# Mutations in a minibinder against a bacterial pyrophosphokinase

The target was bacterial 2-amino-4-hydroxy-6-hydroxymethyldihydropteridine pyrophosphokinase.

Target sequence: MAKCLIALGSNLGDRLQQLQSAVAALKSSQYLEVRSISAVYKTAPVGGPDNQGPYLNAAALIETDFTAAAVLEHLHRVEADHERERIVRWGARTLDLDLLTYDDLISDVEQLELPHPRMHLRRFVMVPVCDIAADLIHPRLGLTMQDILNDLEIVPGDLSVFDTDWVQVN

Starting binder: QRRRRFRMTLAEQIIMTIQMIIDRAQRNANSDLSGDERAASLALMILLMIELRELIEKYRREQQ

Predicted starting complex, target first:
Amino acid sequence: MAKCLIALGSNLGDRLQQLQSAVAALKSSQYLEVRSISAVYKTAPVGGPDNQGPYLNAAALIETDFTAAAVLEHLHRVEADHERERIVRWGARTLDLDLLTYDDLISDVEQLELPHPRMHLRRFVMVPVCDIAADLIHPRLGLTMQDILNDLEIVPGDLSVFDTDWVQVN
Amino acid sequence: QRRRRFRMTLAEQIIMTIQMIIDRAQRNANSDLSGDERAASLALMILLMIELRELIEKYRREQQ
């Protein structure tokens, strides 16, 4: 089985409910098994892009017998299911799921860049990743996730814990 | 009781990957995608087909 990190984000609508529904979809999946889920974090909207209420972000550690492309396809399906059910008239996306790593695979294929090309630059990714996989090695950088996070500049107030018990493990 | 996991056989992985390709093709046919969105979708479908071919080659080798 391959070990994968997934990033979850939502910035529109009932953001926590979107993340909760995404985790439920992952837990019921035939393509993967959820092993760990981080706390939910909130980013401050200071200096952020246009159109920002705070993002909610989390990470999941999963295992799979499927290929990286198949996992990515499944994540796209979960995203599509959430947009179709919630916002048929607005067209806005309310759920983002990103494949961050797939074991130690390095891929430069345009639709399947692994490790995710910007994960190591983003505190809103690396903080929740370190909740669940601080000792995992980033295959391109050769550093642990914790080392990567420790090297990132902290902007006071850029990120805070939103909810730690947001998903029940059954 | 701890739910460890059920390992998928190579044959099961092949069948489910085929189903993913079919599902993506149906979404492409039924969606109002831009040209760029359609090209990205086709690119992912091609990746799935390449990986499917590799799974089948592996299956064949393991059957001896």

All structures were generated by computation, and the effects on binding were predicted from them rather than measured.

## 1. p.Met16Asn and p.Leu48Trp

Computed binding fell sharply from the starting design with p.Met16Asn and p.Leu48Trp. Binder Met16, in helix 1, had rested against target Gln30, Tyr31 and Phe66, and binder Leu48, in helix 2, against target Ala69, Ala70 and Glu73. The mutant could not be placed reliably, perhaps because asparagine was too short and polar or tryptophan too bulky.

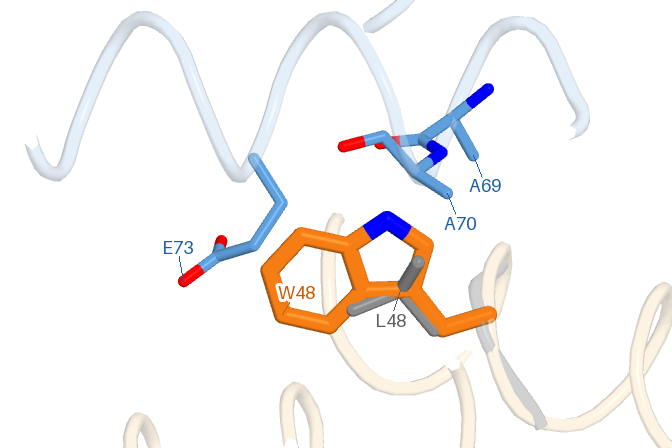
p.Leu48Trp overlaid on the earlier pose, with the old side chain gray, the new one orange, and target Ala69, Ala70 and Glu73 blue. Only one of the repeated predictions is pictured each time, with dashes for its possible hydrogen bonds; the text follows the consensus of the predictions, so the two can differ.

## 2. p.Arg7His and p.Met8Arg

The loop mutations p.Arg7His and p.Met8Arg increased predicted affinity, and this mutant became the current lead. Binder residue 7 still grazed target Met1 and Asp65, while residue 8 kept its backbone hydrogen bond to target Asp65 and its packing against Phe66. These unchanged contacts did not explain the gain.

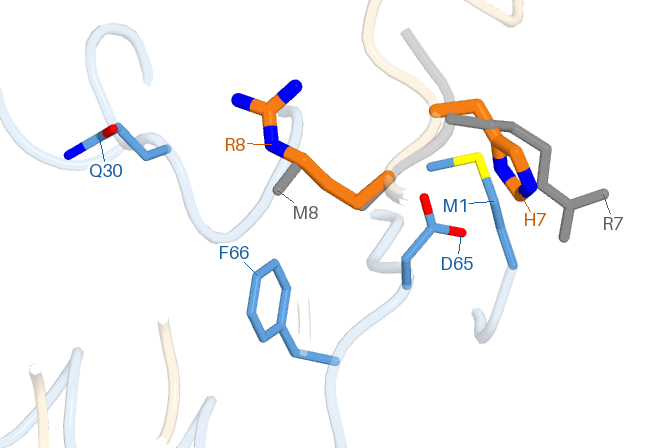
p.Arg7His and p.Met8Arg beside target Met1, Gln30, Asp65 and Phe66.

## 3. p.Arg2Lys and p.Phe6Arg

With p.Arg2Lys and p.Phe6Arg, the modelled interaction was essentially unchanged, and neither was kept. The binder loop lost only glancing contacts with target Glu63 and Glu33, while binder Arg5 gained a hydrogen bond to the backbone of target Ser29.

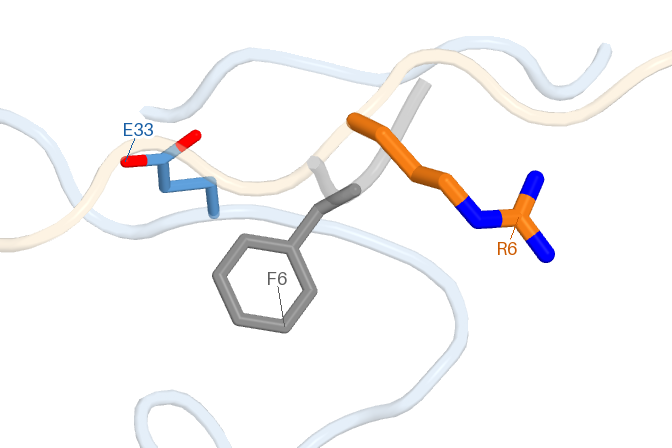
p.Phe6Arg near target Glu33.

## 4. p.Gln13Glu and p.Arg27Val

In helix 1, p.Gln13Glu and p.Arg27Val greatly decreased predicted affinity. Binder Gln13 had lain against target Asp65 and Phe66, and binder Arg27, though near the like-charged target Arg77, had formed a salt bridge with Asp81. No dependable complex emerged, possibly because that bridge was removed or the new glutamate repelled Asp65.

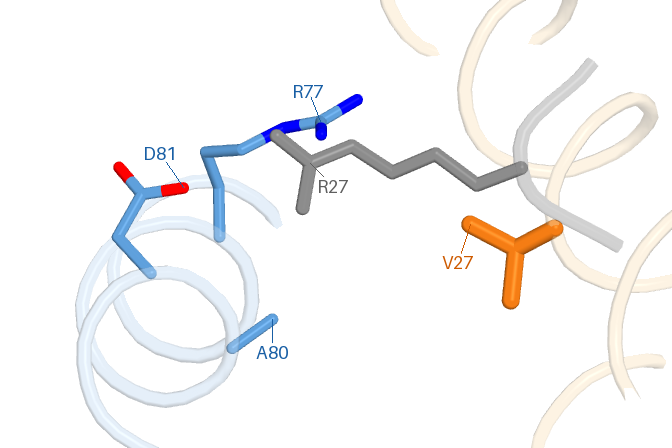
p.Arg27Val with target Arg77, Ala80 and Asp81.

## 5. p.Phe6Tyr and p.Met16Val

Combining p.Phe6Tyr with p.Met16Val made the modelled interaction much weaker. Binder Tyr6 only brushed target Asp65. Binder Val16 still met target Tyr31 and Phe66 but no longer Gln30, and binder Met20 lost target His74, suggesting that short, branched valine seated helix 1 less well.

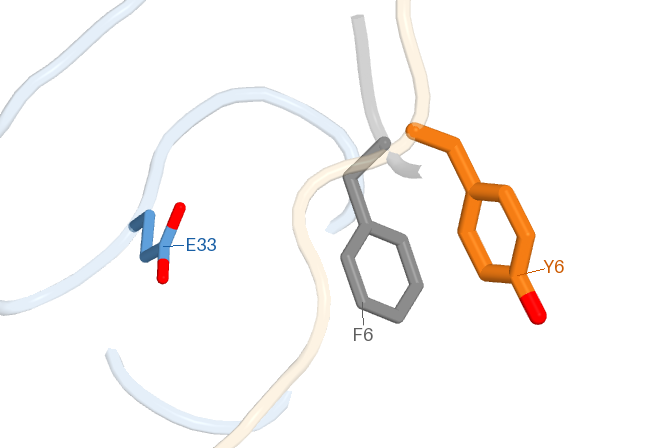
p.Phe6Tyr near target Glu33.

## 6. p.Arg2Pro and p.Met16Gln

The mutant carrying p.Arg2Pro and p.Met16Gln showed a large decrease in predicted affinity. Its position on the target was uncertain. Because binder Arg2 had only skimmed target Glu63, the likelier cause was placing a polar amide where methionine had met the rings of target Tyr31 and Phe66.

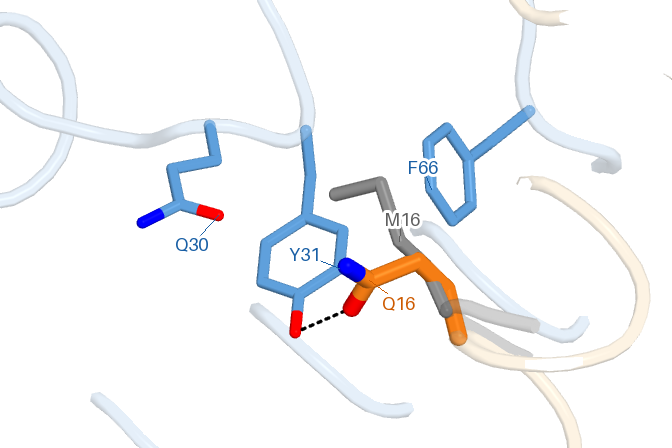
p.Met16Gln beside target Gln30, Tyr31 and Phe66.

## 7. p.His7Arg and p.Met16Val

When the reversion p.His7Arg accompanied p.Met16Val, computed binding went down. Binder residue 7 kept its faint contacts, whereas Val16 again missed target Gln30. Packing was also lost between binder Met20 and target His74, and between binder Glu51 and target Ala69.

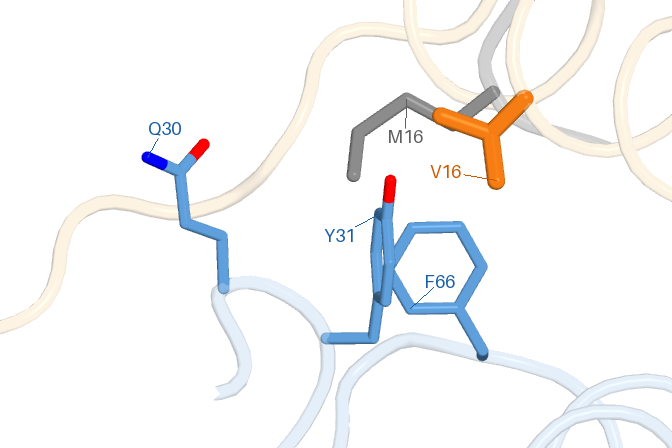
p.Met16Val with target Gln30, Tyr31 and Phe66.

## 8. p.Gln1Tyr and p.Glu51Lys

After p.Gln1Tyr and p.Glu51Lys, predicted affinity decreased steeply. Binder residue 1 made no lasting contact in either form. In helix 2, binder Glu51 had packed against target Thr67 and Ala69, hydrogen bonding to the threonine and to the alanine's backbone. Lysine, whose side chain cannot accept hydrogen bonds as a carboxylate does, retained only the Thr67 packing.

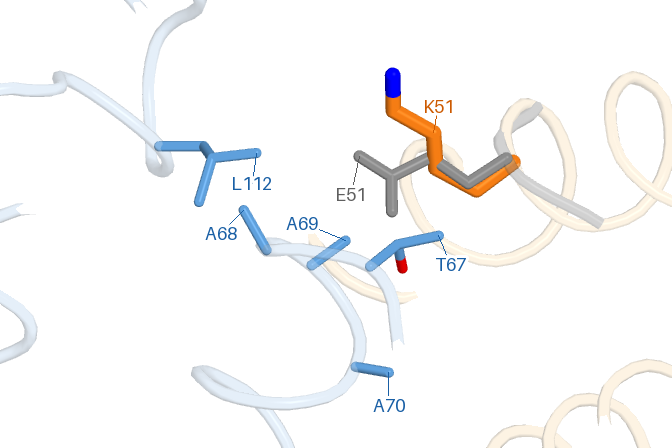
p.Glu51Lys near target Thr67, Ala69 and Leu112.

## 9. p.Arg8Met and p.Glu51Met

Together, p.Arg8Met and p.Glu51Met weakened the modelled interaction greatly. Binder residue 8 kept its contacts, but Met51 merely leaned on target Thr67. A neutral replacement thus lost the same hydrogen bonds as lysine, suggesting that the earlier decline involved more than charge reversal.

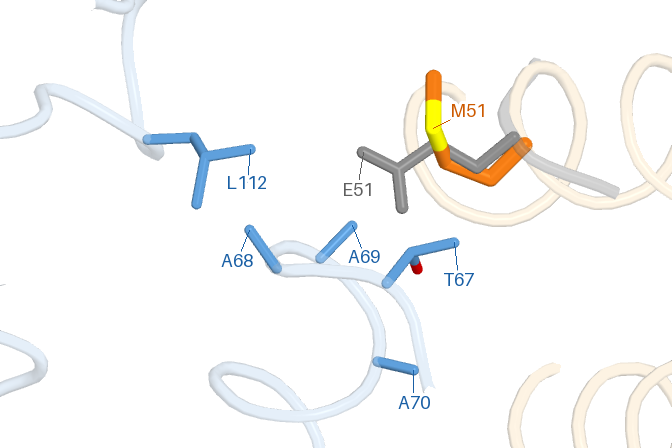
p.Glu51Met near target Thr67, Ala69 and Leu112.

## 10. p.Met20Gly and p.Leu47Met

The pair p.Met20Gly and p.Leu47Met sent computed binding far down. Binder Met20 had spanned target Tyr31, Ala70, Glu73 and His74, whereas glycine scarcely reached Tyr31 and Glu73. Binder Met47 preserved leucine's contacts with target Val109 and Leu112. Glycine was therefore the more probable cause, since it removes packing surface and tends to destabilize helices.

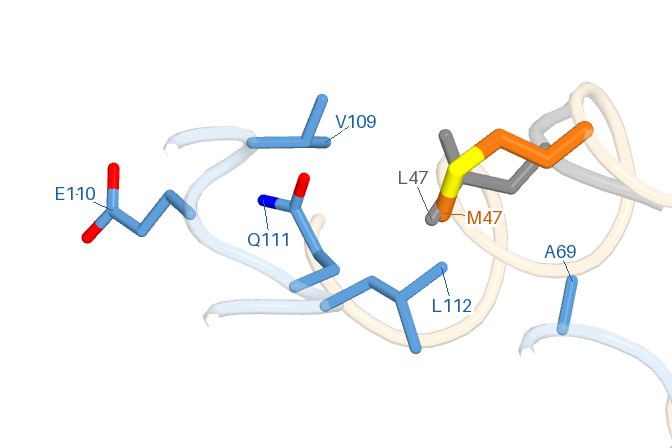
p.Leu47Met beside target Val109, Gln111 and Leu112.

## 11. p.Gln13Trp and p.Glu51Leu

Introducing p.Gln13Trp and p.Glu51Leu decreased predicted affinity markedly, and no trustworthy binding mode was found. Leucine could not supply binder Glu51's hydrogen bonds, and tryptophan may have crowded target Asp65 and Phe66. Their effects could not be separated.

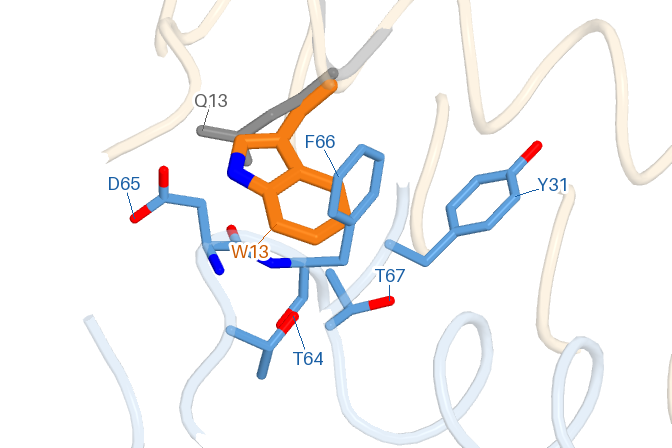
p.Gln13Trp overlaid on the earlier pose, with target Tyr31, Asp65 and Phe66.

## 12. p.Arg24Tyr and p.Leu47His

With p.Arg24Tyr and p.Leu47His, the modelled interaction became far weaker. Binder Arg24, in helix 1, had formed a salt bridge with target Glu73, which tyrosine cannot do. Histidine brought polarity to where binder Leu47 had met the hydrophobic target Val109 and Leu112. Either could have mattered, but the mutant's placement was too uncertain to tell.

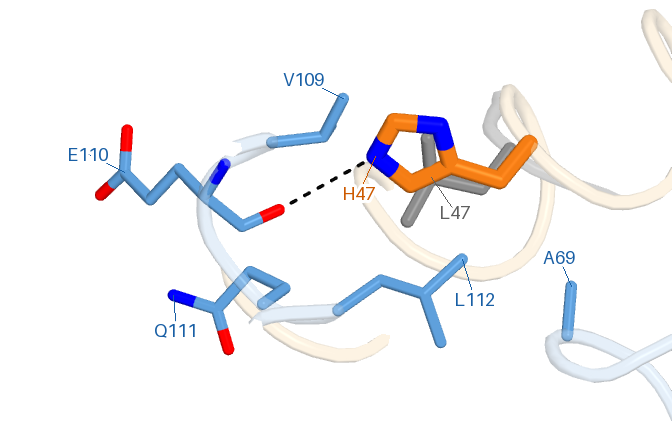
p.Leu47His beside target Val109, Gln111 and Leu112.

## 13. p.Met16Val and p.Lys58Ala

For p.Met16Val with p.Lys58Ala, computed binding dropped substantially. Binder residue 58, in helix 2, had no stable target contact before or after. Binder Val16 lacked the contact with target Gln30, and binder Gln13, Met20 and Leu48 lost target Phe66, His74 and Ala70, respectively, hinting at a looser fit across both helices.

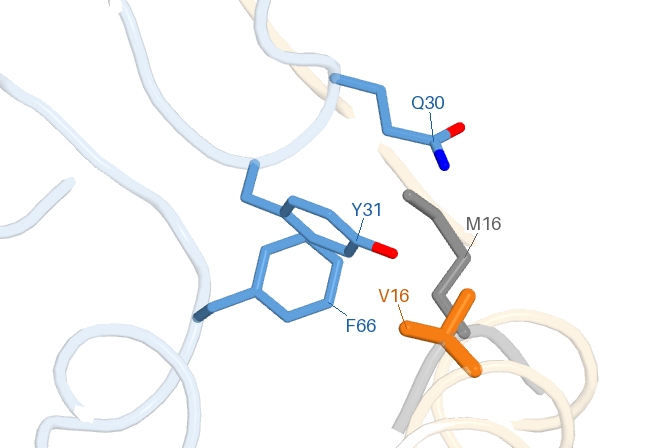
p.Met16Val near target Gln30, Tyr31 and Phe66.

## 14. p.Arg8Met and p.Met16Val

Pairing p.Arg8Met with p.Met16Val decreased predicted affinity. Binder residue 8 held its contacts, so the losses lay along helix 1, where Gln13, Val16 and Met20 no longer met target Phe66, Gln30 and His74, respectively.

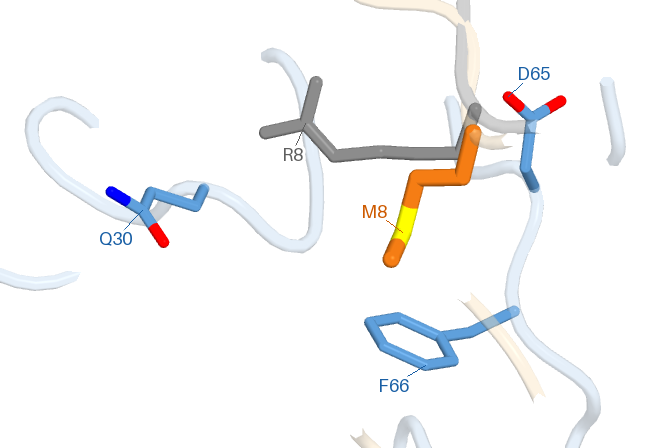
p.Arg8Met with target Gln30, Asp65 and Phe66.

## 15. p.Ala40Leu and p.Leu48Lys

The helix 2 mutations p.Ala40Leu and p.Leu48Lys left the modelled interaction much weaker and its geometry unresolved. Binder Ala40 had only grazed target Gln111, while binder Leu48 had covered target Ala69 and Ala70. Burying a charge against those methyl groups was probably costly, even with target Glu73 nearby.

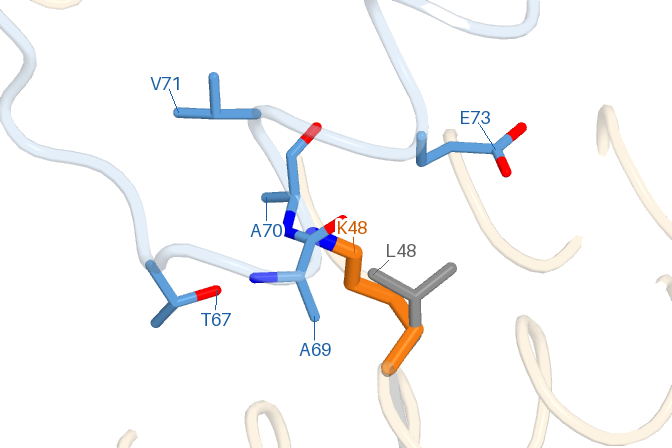
p.Leu48Lys overlaid on the earlier pose, with target Ala69, Ala70 and Glu73.

## 16. p.Met16Val

On its own, p.Met16Val brought computed binding down sharply. Binder residues 16 and 20 again lost target Gln30 and His74, and new packing between binder Ala43 and target Gln111 did not compensate. Valine alone was thus sufficient for a large loss, plausibly through its shorter reach. The contacts did not explain why mutants 7 and 14 had declined less.

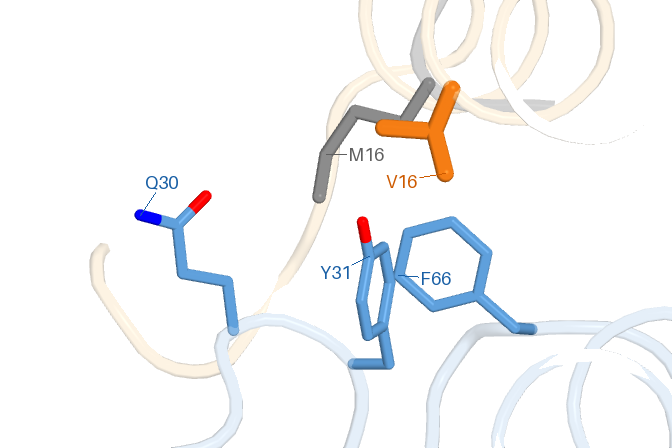
p.Met16Val beside target Gln30, Tyr31 and Phe66.

## 17. p.Arg8Lys

With p.Arg8Lys, computed binding went up, and this mutant replaced mutant 2 as the current lead. Like methionine and arginine before it, binder Lys8 lay against target Phe66 and made a backbone hydrogen bond to Asp65. Binder Ala43 gained packing with target Gln111, but this had also appeared in unfavorable mutants, so the reason for the gain remained unclear.

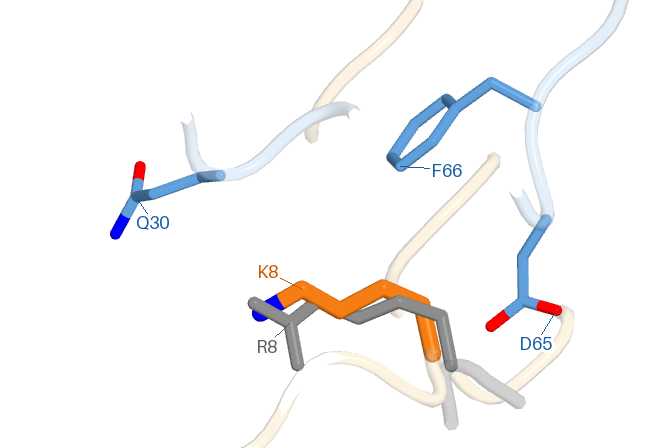
p.Arg8Lys with target Gln30, Asp65 and Phe66.

## 18. p.Leu44Phe

The helix 2 mutation p.Leu44Phe left predicted affinity about level and was not carried forward. Binder Leu44 had contacted target Glu73, and the larger ring also reached Ala69, Leu72 and Gln111. The site apparently had room for extra bulk without rewarding it.

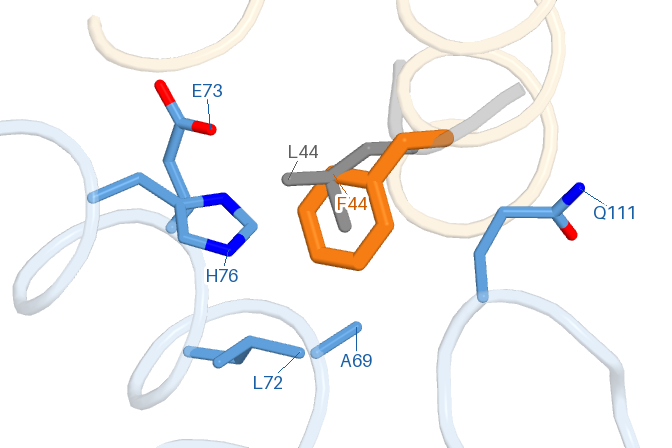
p.Leu44Phe among target Ala69, Leu72, Glu73 and Gln111.

## 19. p.Arg5Lys and p.Met20Leu

The mutations p.Arg5Lys and p.Met20Leu strengthened the modelled interaction, and both were kept. Binder residue 5 made no persistent contact in either form, and Leu20 retained target Tyr31, Ala70, Glu73 and His74. Nearby, binder Met16 gained a backbone hydrogen bond to target Tyr31, binder Asp23 packed against target Arg77, and binder Arg24 hydrogen bonded to target His76, although binder Phe6 lost target Asp65. The less flexible leucine may have settled helix 1, but it was not tested alone.

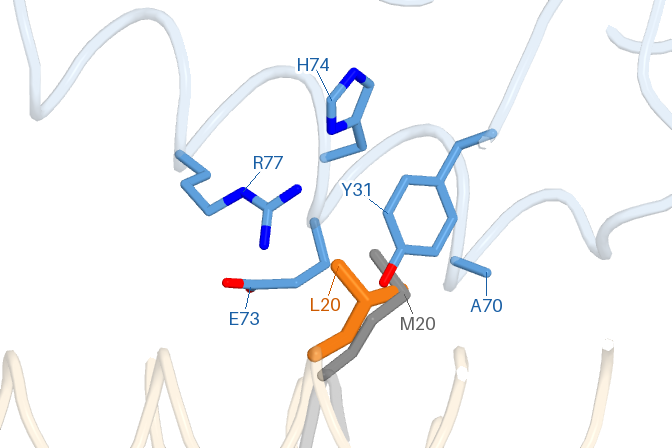
p.Met20Leu among target Tyr31, Ala70, Glu73 and His74.

## The final design and what the predictions favored

Mutant 19 was the best design overall, with much higher predicted affinity than the start. It carried p.Arg5Lys, p.Arg7His, p.Met8Lys and p.Met20Leu.

Final binder: QRRRKFHKTLAEQIIMTIQLIIDRAQRNANSDLSGDERAASLALMILLMIELRELIEKYRREQQ

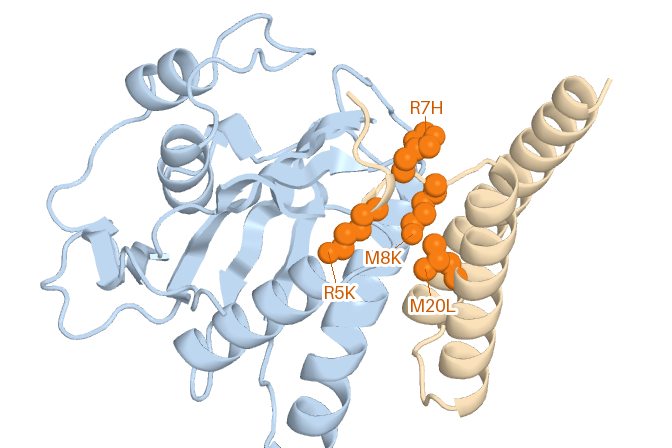
The final complex, with the target pale blue, the binder pale orange, and side chains that differ from the start as orange spheres.

The predictions favored a hydrophobic center bordered by specific polar contacts. The clearest preference was for long, nonpolar methionine at binder position 16, against target Gln30, Tyr31 and Phe66. Evidence from paired mutations supported leucine at binder position 20, at 47 against target Val109 and Leu112, and at 48 over target Ala69 and Ala70.

Around that center, the favored binder had Glu51 hydrogen bonding to target Thr67, Arg24 and Arg27 pairing with target Glu73, and the unvaried Asp23 pairing with target Arg77. Binder position 13 remained glutamine, position 8 did better with lysine than arginine, and position 44 accepted leucine or phenylalanine.

The predictions argued directly against valine at binder position 16. With less certainty, because the mutations came in pairs, they also disfavored polar amides at 16, glycine at 20, glutamate or tryptophan at 13, histidine at 47, bulk or charge at 48, and removal of binder Arg24, Arg27 or Glu51.